Engineer: The target is an Activator of Hsp90 ATPase homologue 1/2-like C-terminal domain-containing protein from unclassified Gemmatimonadota.

Target sequence: MSTRAESDVLVVRRLLPVPRQRVFAAWLDPESLARWMCPGQMTRATAEVDARVGGKFLIVMHHGDLSHEHRGEYLVIEPPSLLSFTWISAATDHQPTVVTVELQERGGGTELTLTHQRLPRARIGAHRSGWTDIVRKLEVELTASK

Starting minibinder, 76 residues: MEVERLRLIIRGERLEDRDLTREELERLVEEYRRELEELFRRGEIEPLFNIRRPGFEIAIFKFRDGSYATMLVYRR

The predicted pose of the binder on its target:
């Protein structure tokens, strides 16, 4: 049986074949976020971003006629390696949770590690799946030919 | 030469952001840890997030008014 601390944490990792600077910028660019910050069957997002420490964001993910609001505040902006923000939605019972994104240089690419803490145990699986798919879409976004 | 660094951000403002010797860093981190523990004991803050990695750690707390404090420590 897991402890309270263990049930509060998820971690998603992905190696991205682009430099950290490009990965970091995509997390703070509302036009970029609108293209990749929506998991699975959601077809689009909209994003409003005040990209400074203490600044707030609103990301709305759309699935047909349904919309899912995600709000937060930036707590750490340390380009190109560290970003941390609160994440508040219906899925967090409207309580602040914290997401931290670490970007580490790996052979010309980037190892992205996303850590999300304070999630109820029942919500960890869905959030792991959602974040895994979002980070996959981020890779597609950053590697797409134009 | 690379030195240790402490960043303390309260309500979006950086109150500490400087290079320190290891001795200075550990003294300040302990001082802030004691202050945060006292605030927690009085019910004025709650912890939200903590990670420790080789070379850095971060701790995030929420005040009663919904604002945040972040302590970010870089160690070499």
């Amino acid at each position: 049986m897991s402890t309270r601390a263990e049930s509060d944490v998820l971690v998603v990792r992905r190696l991205l074949p682009v430099p950290r600077q490009r990965v970091f910028a995509a997390w703070l660019d509302p036009e970029s976020l609108a293209r990749w910050m929506c998991p699975g069957q959601m077809t689009r997002a909209t994003a409003e971003v005040d990209a400074r420490v203490g600044g707030k964001f609103l990301i709305v993910m759309h699935h047909g006629d349904l919309s899912h609001e995600h709000r937060g505040e930036y707590l750490v902006i340390e380009p190109p390696s560290l970003l941390s923000f609160t994440w508040i939605s219906a899925a967090t019972d409207h309580q602040p949770t914290v997401v931290t994104v670490e970007l580490q240089e790996r052979g010309g690419g980037t190892e992205l590690t996303l850590t999300h803490q304070r999630l109820p145990r029942a919500r960890i699986g869905a959030h792991r799946s959602g974040w895994t798919d979002i980070v996959r879409k981020l890779e597609v976004e950053l590697t797409a030919s134009k | 030469m690379e030195v240790e660094r402490l960043r303390l951000i309260i309500r979006g403002e950086r109150l500490e952001d400087r290079d320190l010797t290891r001795e200075e860093l550990e003294r300040l981190v302990e001082e802030y840890r004691r202050e945060l523990e006292e605030l927690f004991r009085r019910g004025e803050i709650e912890p939200l997030f903590n990670i420790r990695r080789p070379g850095f750690e971060i701790a995030i707390f929420k005040f009663r008014d919904g604002s945040y404090a972040t302590m970010l420590v870089y160690r070499r």

Where do they meet?

Analyst: All structures and binding effects here are computed, not measured. The binder's four strands lie against target strands and nearby loops. The target offers nonpolar Val53, Leu75, Val76, Leu82, Pro96 and Val98, acidic Glu73, Glu78 and Glu102, and a polar patch of Thr100, Thr115 and Gln117 beside Arg118.

Engineer: Rank Ile51→Tyr against the starting design: which binds more strongly?

Analyst: The starting design, by a wide predicted margin. On binder strand 2, Ile51 grazes target Thr100, Glu102, Thr115 and Gln117, while tyrosine brushes only Glu102 and Thr115. Binder Arg14 also loses its salt bridge to target Glu78. The larger ring may fit poorly and shift the binder.

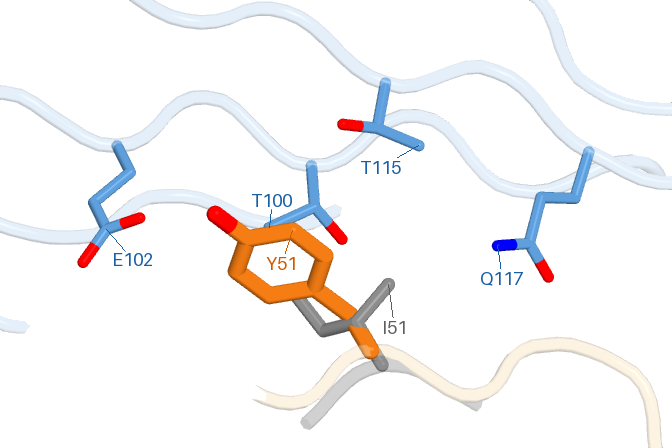
Ile51→Tyr, with the old side chain gray, the new one orange, and target Thr100, Glu102, Thr115 and Gln117 blue. Here and below, any dashes link polar atoms that lie close in one sampled model; the text goes by what most predictions agree on, which may be fewer bonds.

Engineer: Does Phe49→Arg increase binding, decrease it or leave it unchanged?

Analyst: Predicted binding decreases sharply. Phe49, also on binder strand 2, covers target Val98, Thr100, Thr115 and Gln117. Arginine hydrogen-bonds to Gln117 but leaves Val98 and Thr100, and binder Asn50 loses its backbone hydrogen bond to Gln117. A long, charged side chain seems ill suited here.

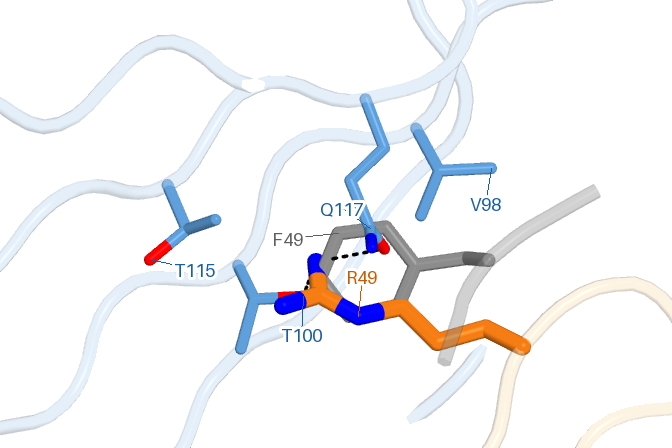
Phe49→Arg beside target Val98, Thr100, Thr115 and Gln117.

Engineer: Which way does binding move with Phe49→Tyr/Phe56→Leu/Tyr68→Lys/Leu72→Tyr?

Analyst: Steeply downward in the prediction. Besides position 49, this step alters binder Phe56 on target Leu82 and Glu102, binder Tyr68 on target Glu73, Leu75 and Thr86, and binder Leu72 on target Glu78 and Leu82. The variant has no reliable bound arrangement, and no single mutation can be blamed.

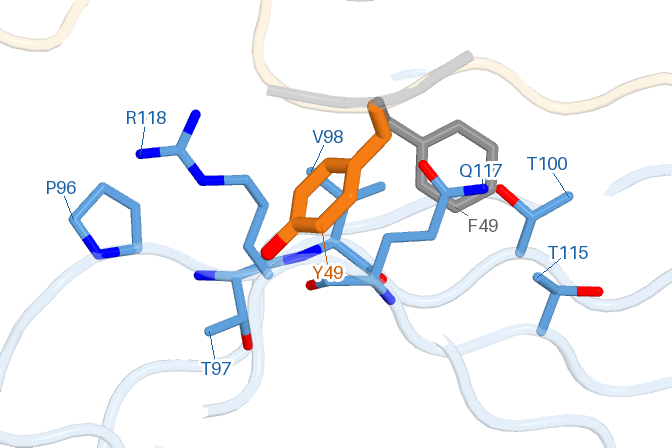
Phe49→Tyr, laid onto the earlier design's pose, near target Val98, Thr100, Thr115 and Gln117.

Engineer: Does Ile9→Leu enhance affinity?

Analyst: No, predicted affinity is greatly diminished. Both isomers reach from binder strand 1 to target Val53. Binder Arg14 loses its bridge to target Glu78, while binder Leu48 picks up target Arg118. The local contacts don't explain so large a drop.

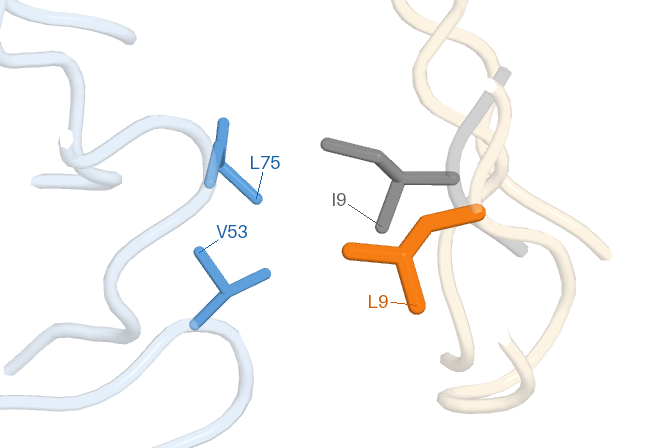
Ile9→Leu with target Val53 and Leu75.

Engineer: Does Leu48→Phe leave binding better or worse?

Analyst: Worse, as modelled. On binder strand 2, leucine rests on target Val98. The ring adds target Pro96 and Arg118, and position 48 takes over binder Pro47's backbone hydrogen bond to Arg118. However, binder Phe49 comes off target Thr100 and Thr115, so the gains may cost a neighbour its fit.

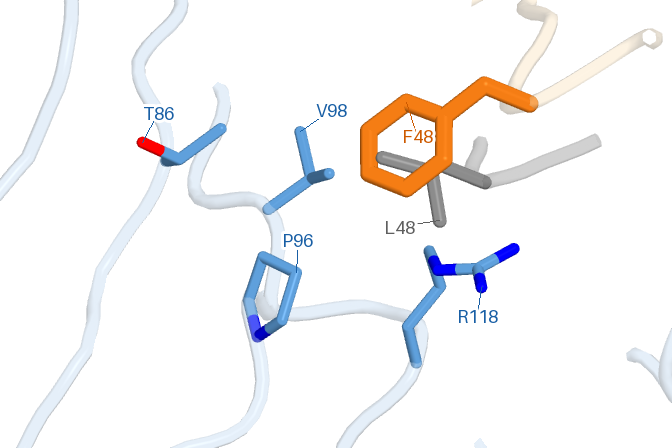
Leu48→Phe among target Thr86, Pro96, Val98 and Arg118.

Engineer: Briefly, Ile60→Val and binding?

Analyst: It severely impairs predicted binding. Ile60, on binder strand 3, spans target Leu75 and Val98, whereas the shorter valine reaches only Leu75. Binder Phe49 trades target Thr100 and Thr115 for Leu75, suggesting that the damage involves this nearby ring shifting.

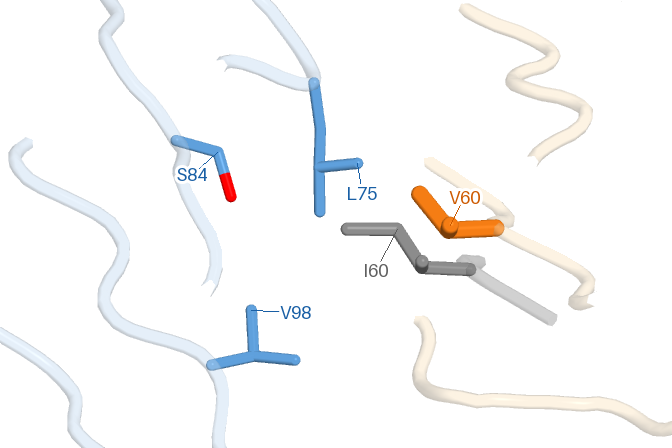
Ile60→Val with target Leu75, Ser84 and Val98.

Engineer: Which binds more strongly, Phe49→Ser or the starting design?

Analyst: The variant is predicted to be stronger and becomes the current lead. Serine keeps target Val98 and Gln117, while binder Ile51 takes over target Thr100 and Thr115. Binder Leu48 gains target Arg118, though binder Pro47 loses its backbone bond there. A small residue plausibly lets its neighbours settle onto this polar patch.

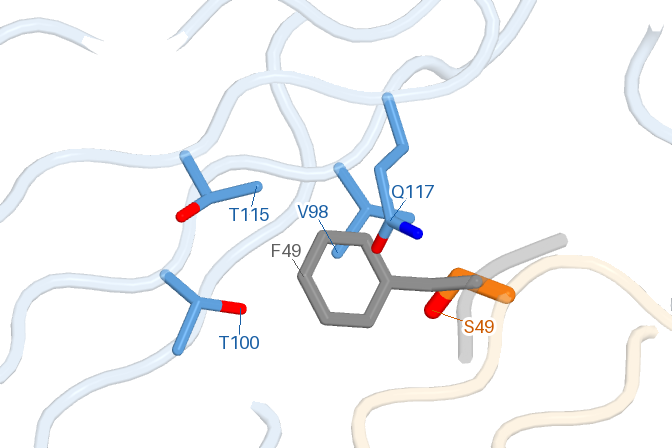
Phe49→Ser facing target Val98, Thr100, Thr115 and Gln117.

Engineer: How would you classify the effect of Ile60→Thr on the current lead?

Analyst: Predicted binding is about unchanged, so isoleucine stays. With Ser49 in the binder, either residue sits against target Leu75, and threonine's methyl group may suffice for that. Binder Tyr68 gains target Pro96, while binder Ile58 loses target Leu82.

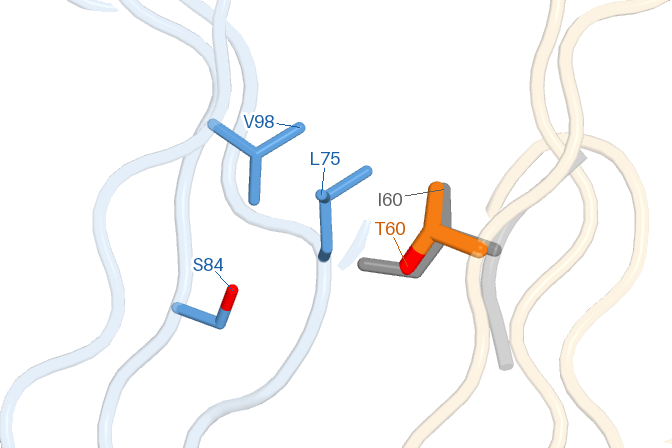
Ile60→Thr near target Leu75, Ser84 and Val98.

Engineer: In which direction does Leu48→Phe/Ser49→Ala/Arg52→Lys/Ile58→Gly take binding?

Analyst: Downward, by prediction. Binder Phe48 adds target Pro96 and a backbone bond to Arg118, but binder Ala49 loses target Gln117. Neither residue at binder position 52 holds a steady contact. On binder strand 3, glycine removes Ile58's packing against target Val76 and Leu82 and may loosen the strand, though this step isolates no cause.

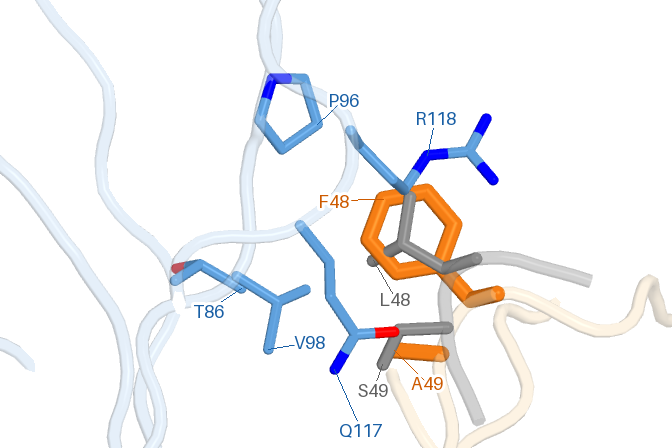
Leu48→Phe/Ser49→Ala with target Pro96, Val98, Gln117 and Arg118.

Engineer: Does Ile9→Tyr/Asn50→Phe/Ile58→Leu/Ile60→Thr enhance affinity over the current lead?

Analyst: Yes, predicted affinity rises, and all four mutations carry forward. Contacts hardly change: binder Tyr9 keeps target Val53, binder Phe50 the backbone bond to target Gln117, and binder Thr60 target Leu75. Binder Leu58 holds target Val76 but lets go of Leu82. That doesn't explain the gain, and no one mutation earns the credit.

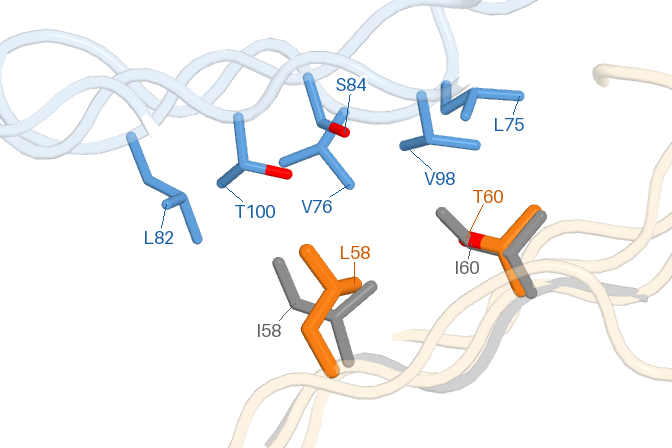
Ile58→Leu/Ile60→Thr opposite target Leu75, Val76, Leu82 and Val98.

Engineer: Is binding better or worse with Tyr9→His?

Analyst: Neither; computed binding is about equal, and tyrosine stays. Both rings lie against target Val53, which appears to accept either. Binder Thr70 gains target Leu75, while binder Leu48 loses contact with target Pro96.

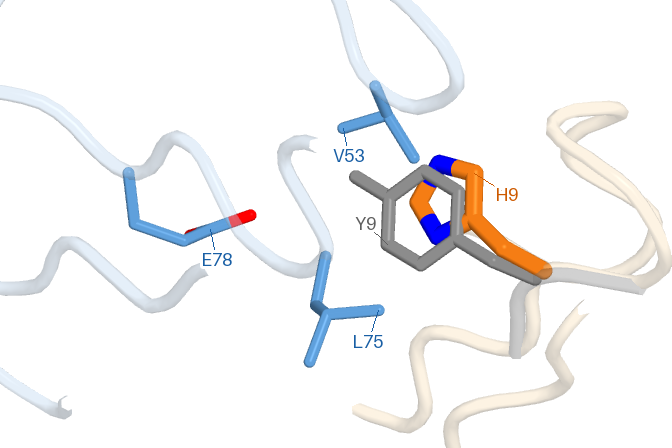
Tyr9→His with target Val53, Leu75 and Glu78.

Engineer: What does Arg5→Gln do to binding?

Analyst: It improves predicted binding and joins the current lead. Neither side chain on binder strand 1 touches the target consistently, so contacts offer no explanation. An indirect effect through charge or the binder's own fold is possible.

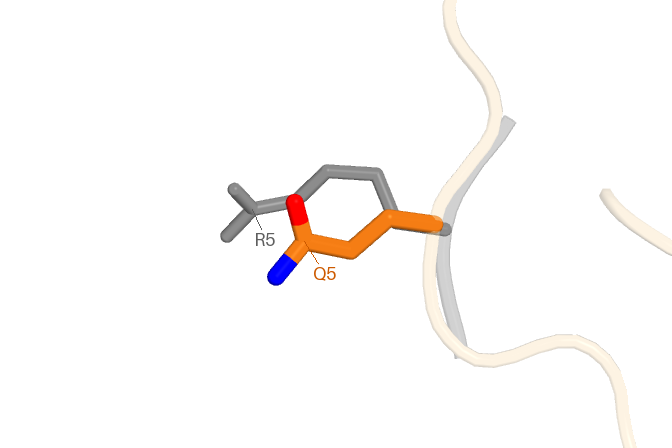
Arg5→Gln, with no target residue close enough to draw.

Engineer: Rank Pro47→Val/Leu48→Glu/Arg53→His/Leu72→Lys against the current lead.

Analyst: The current lead is predicted to bind far more strongly, and the variant cannot be placed with confidence. In the lead, binder Pro47 skims target Arg118, binder Leu48 meets target Val98 and Arg118, binder Arg53 forms a salt bridge with target Glu102, and binder Leu72 meets target Glu78 and Leu82. Charging two nonpolar contacts and replacing the arginine could each contribute.

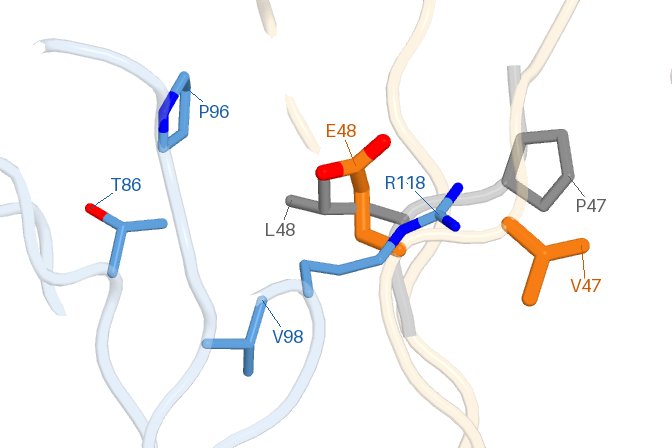
Pro47→Val/Leu48→Glu near target Thr86, Pro96, Val98 and Arg118.

Engineer: Is binding increased, decreased or unchanged with Arg53→His/Thr60→Tyr/Lys62→Trp/Tyr68→Asn?

Analyst: Greatly decreased in the prediction, with no dependable structure for the complex. Gone are the arginine paired with target Glu102 and the tyrosine covering target Glu73, Leu75 and Thr86. Large rings replace the threonine on target Leu75 and the lysine on target Pro96. Lost contacts and crowding are both plausible, but cannot be separated.

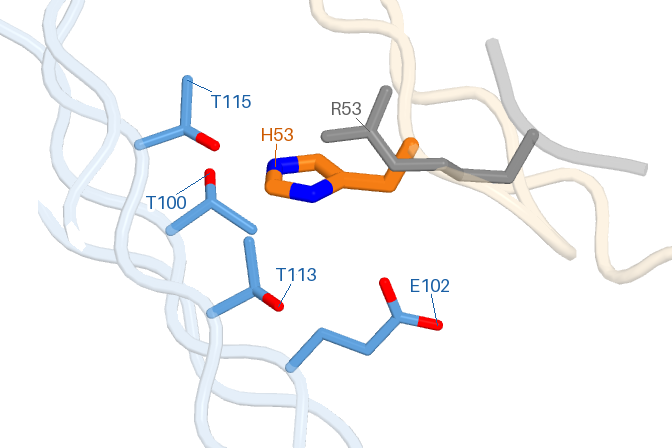
Arg53→His beside target Thr100, Glu102, Thr113 and Thr115.

Engineer: Does Phe50→Asn move binding in either direction?

Analyst: No clear change is predicted, so phenylalanine stays. Both residues make the backbone hydrogen bond to target Gln117, which probably makes the side chain secondary. This reversion suggests the current lead doesn't depend on that ring.

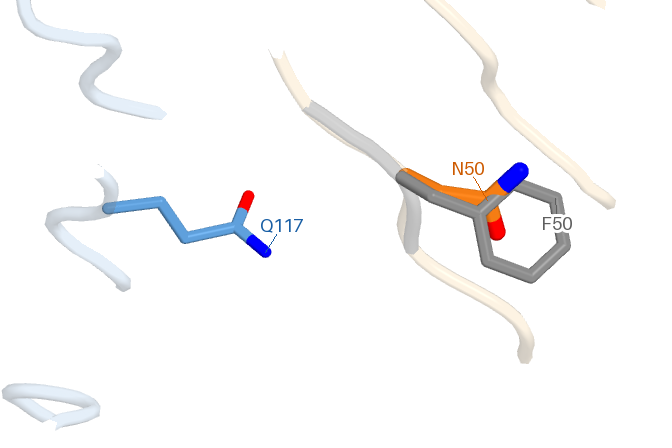
Phe50→Asn next to target Gln117.

Engineer: Does Thr60→Val show enhanced affinity?

Analyst: No, predicted affinity is comparable, and threonine stays. The two have similar shapes and both contact target Leu75, so the hydroxyl seems dispensable. Valine's heavy cost in the starting design may depend on binder Phe49, although other positions also differ.

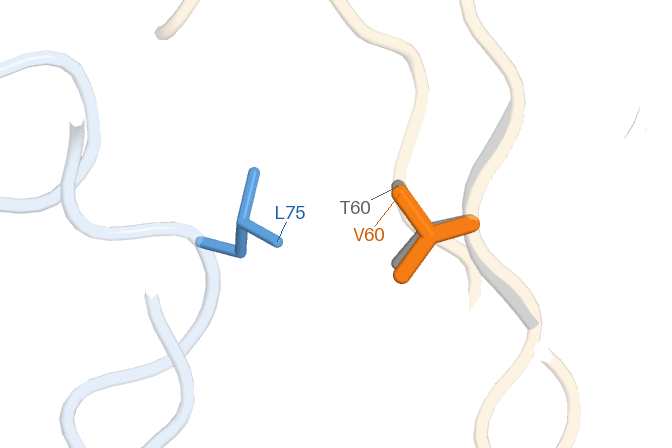
Thr60→Val against target Leu75.

Engineer: Which design comes out best overall?

Analyst: The one carrying Arg5→Gln/Ile9→Tyr/Phe49→Ser/Asn50→Phe/Ile58→Leu/Ile60→Thr. It is predicted to bind far better than the starting design, with a confidently modelled interface.

Final sequence: MEVEQLRLYIRGERLEDRDLTREELERLVEEYRRELEELFRRGEIEPLSFIRRPGFELATFKFRDGSYATMLVYRR

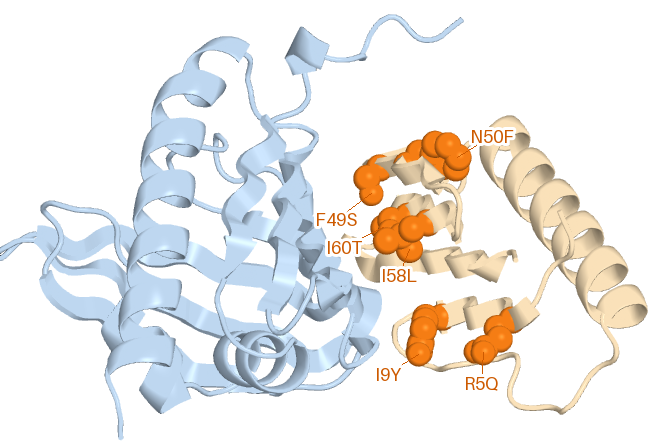
The final complex, with the target pale blue, the binder pale orange, and side chains that differ from the start as orange spheres.

Engineer: What does this target want from a binder?

Analyst: The predictions favor nonpolar packing flanked by salt bridges. Binder Leu48, Phe56, Leu58, Tyr68 and Leu72 together cover target Val98, Leu82, Val76 and Leu75, and binder Lys62 rests on target Pro96. Binder Arg7 and Arg53 pair with target Glu78 and Glu102 respectively, and binder Tyr74 hydrogen-bonds to Glu78. Most of these roles are read from the structure or from grouped mutations, so their individual weight is uncertain.

On binder strand 2, the predictions favor leucine at 48, a small serine at 49 and isoleucine at 51, with a backbone bond from 50 to target Gln117. Alongside Ser49, position 60 accepts a compact branched residue. Tyrosine or histidine serves at 9, and glutamine beats arginine at 5.

They disfavor arginine at 49 and, at least in the starting design, rings at 48 or 51, leucine at 9 and valine at 60. They also argue against combinations that strip the side chain from 58, or that replace Arg53 or Tyr68 along with other packing residues.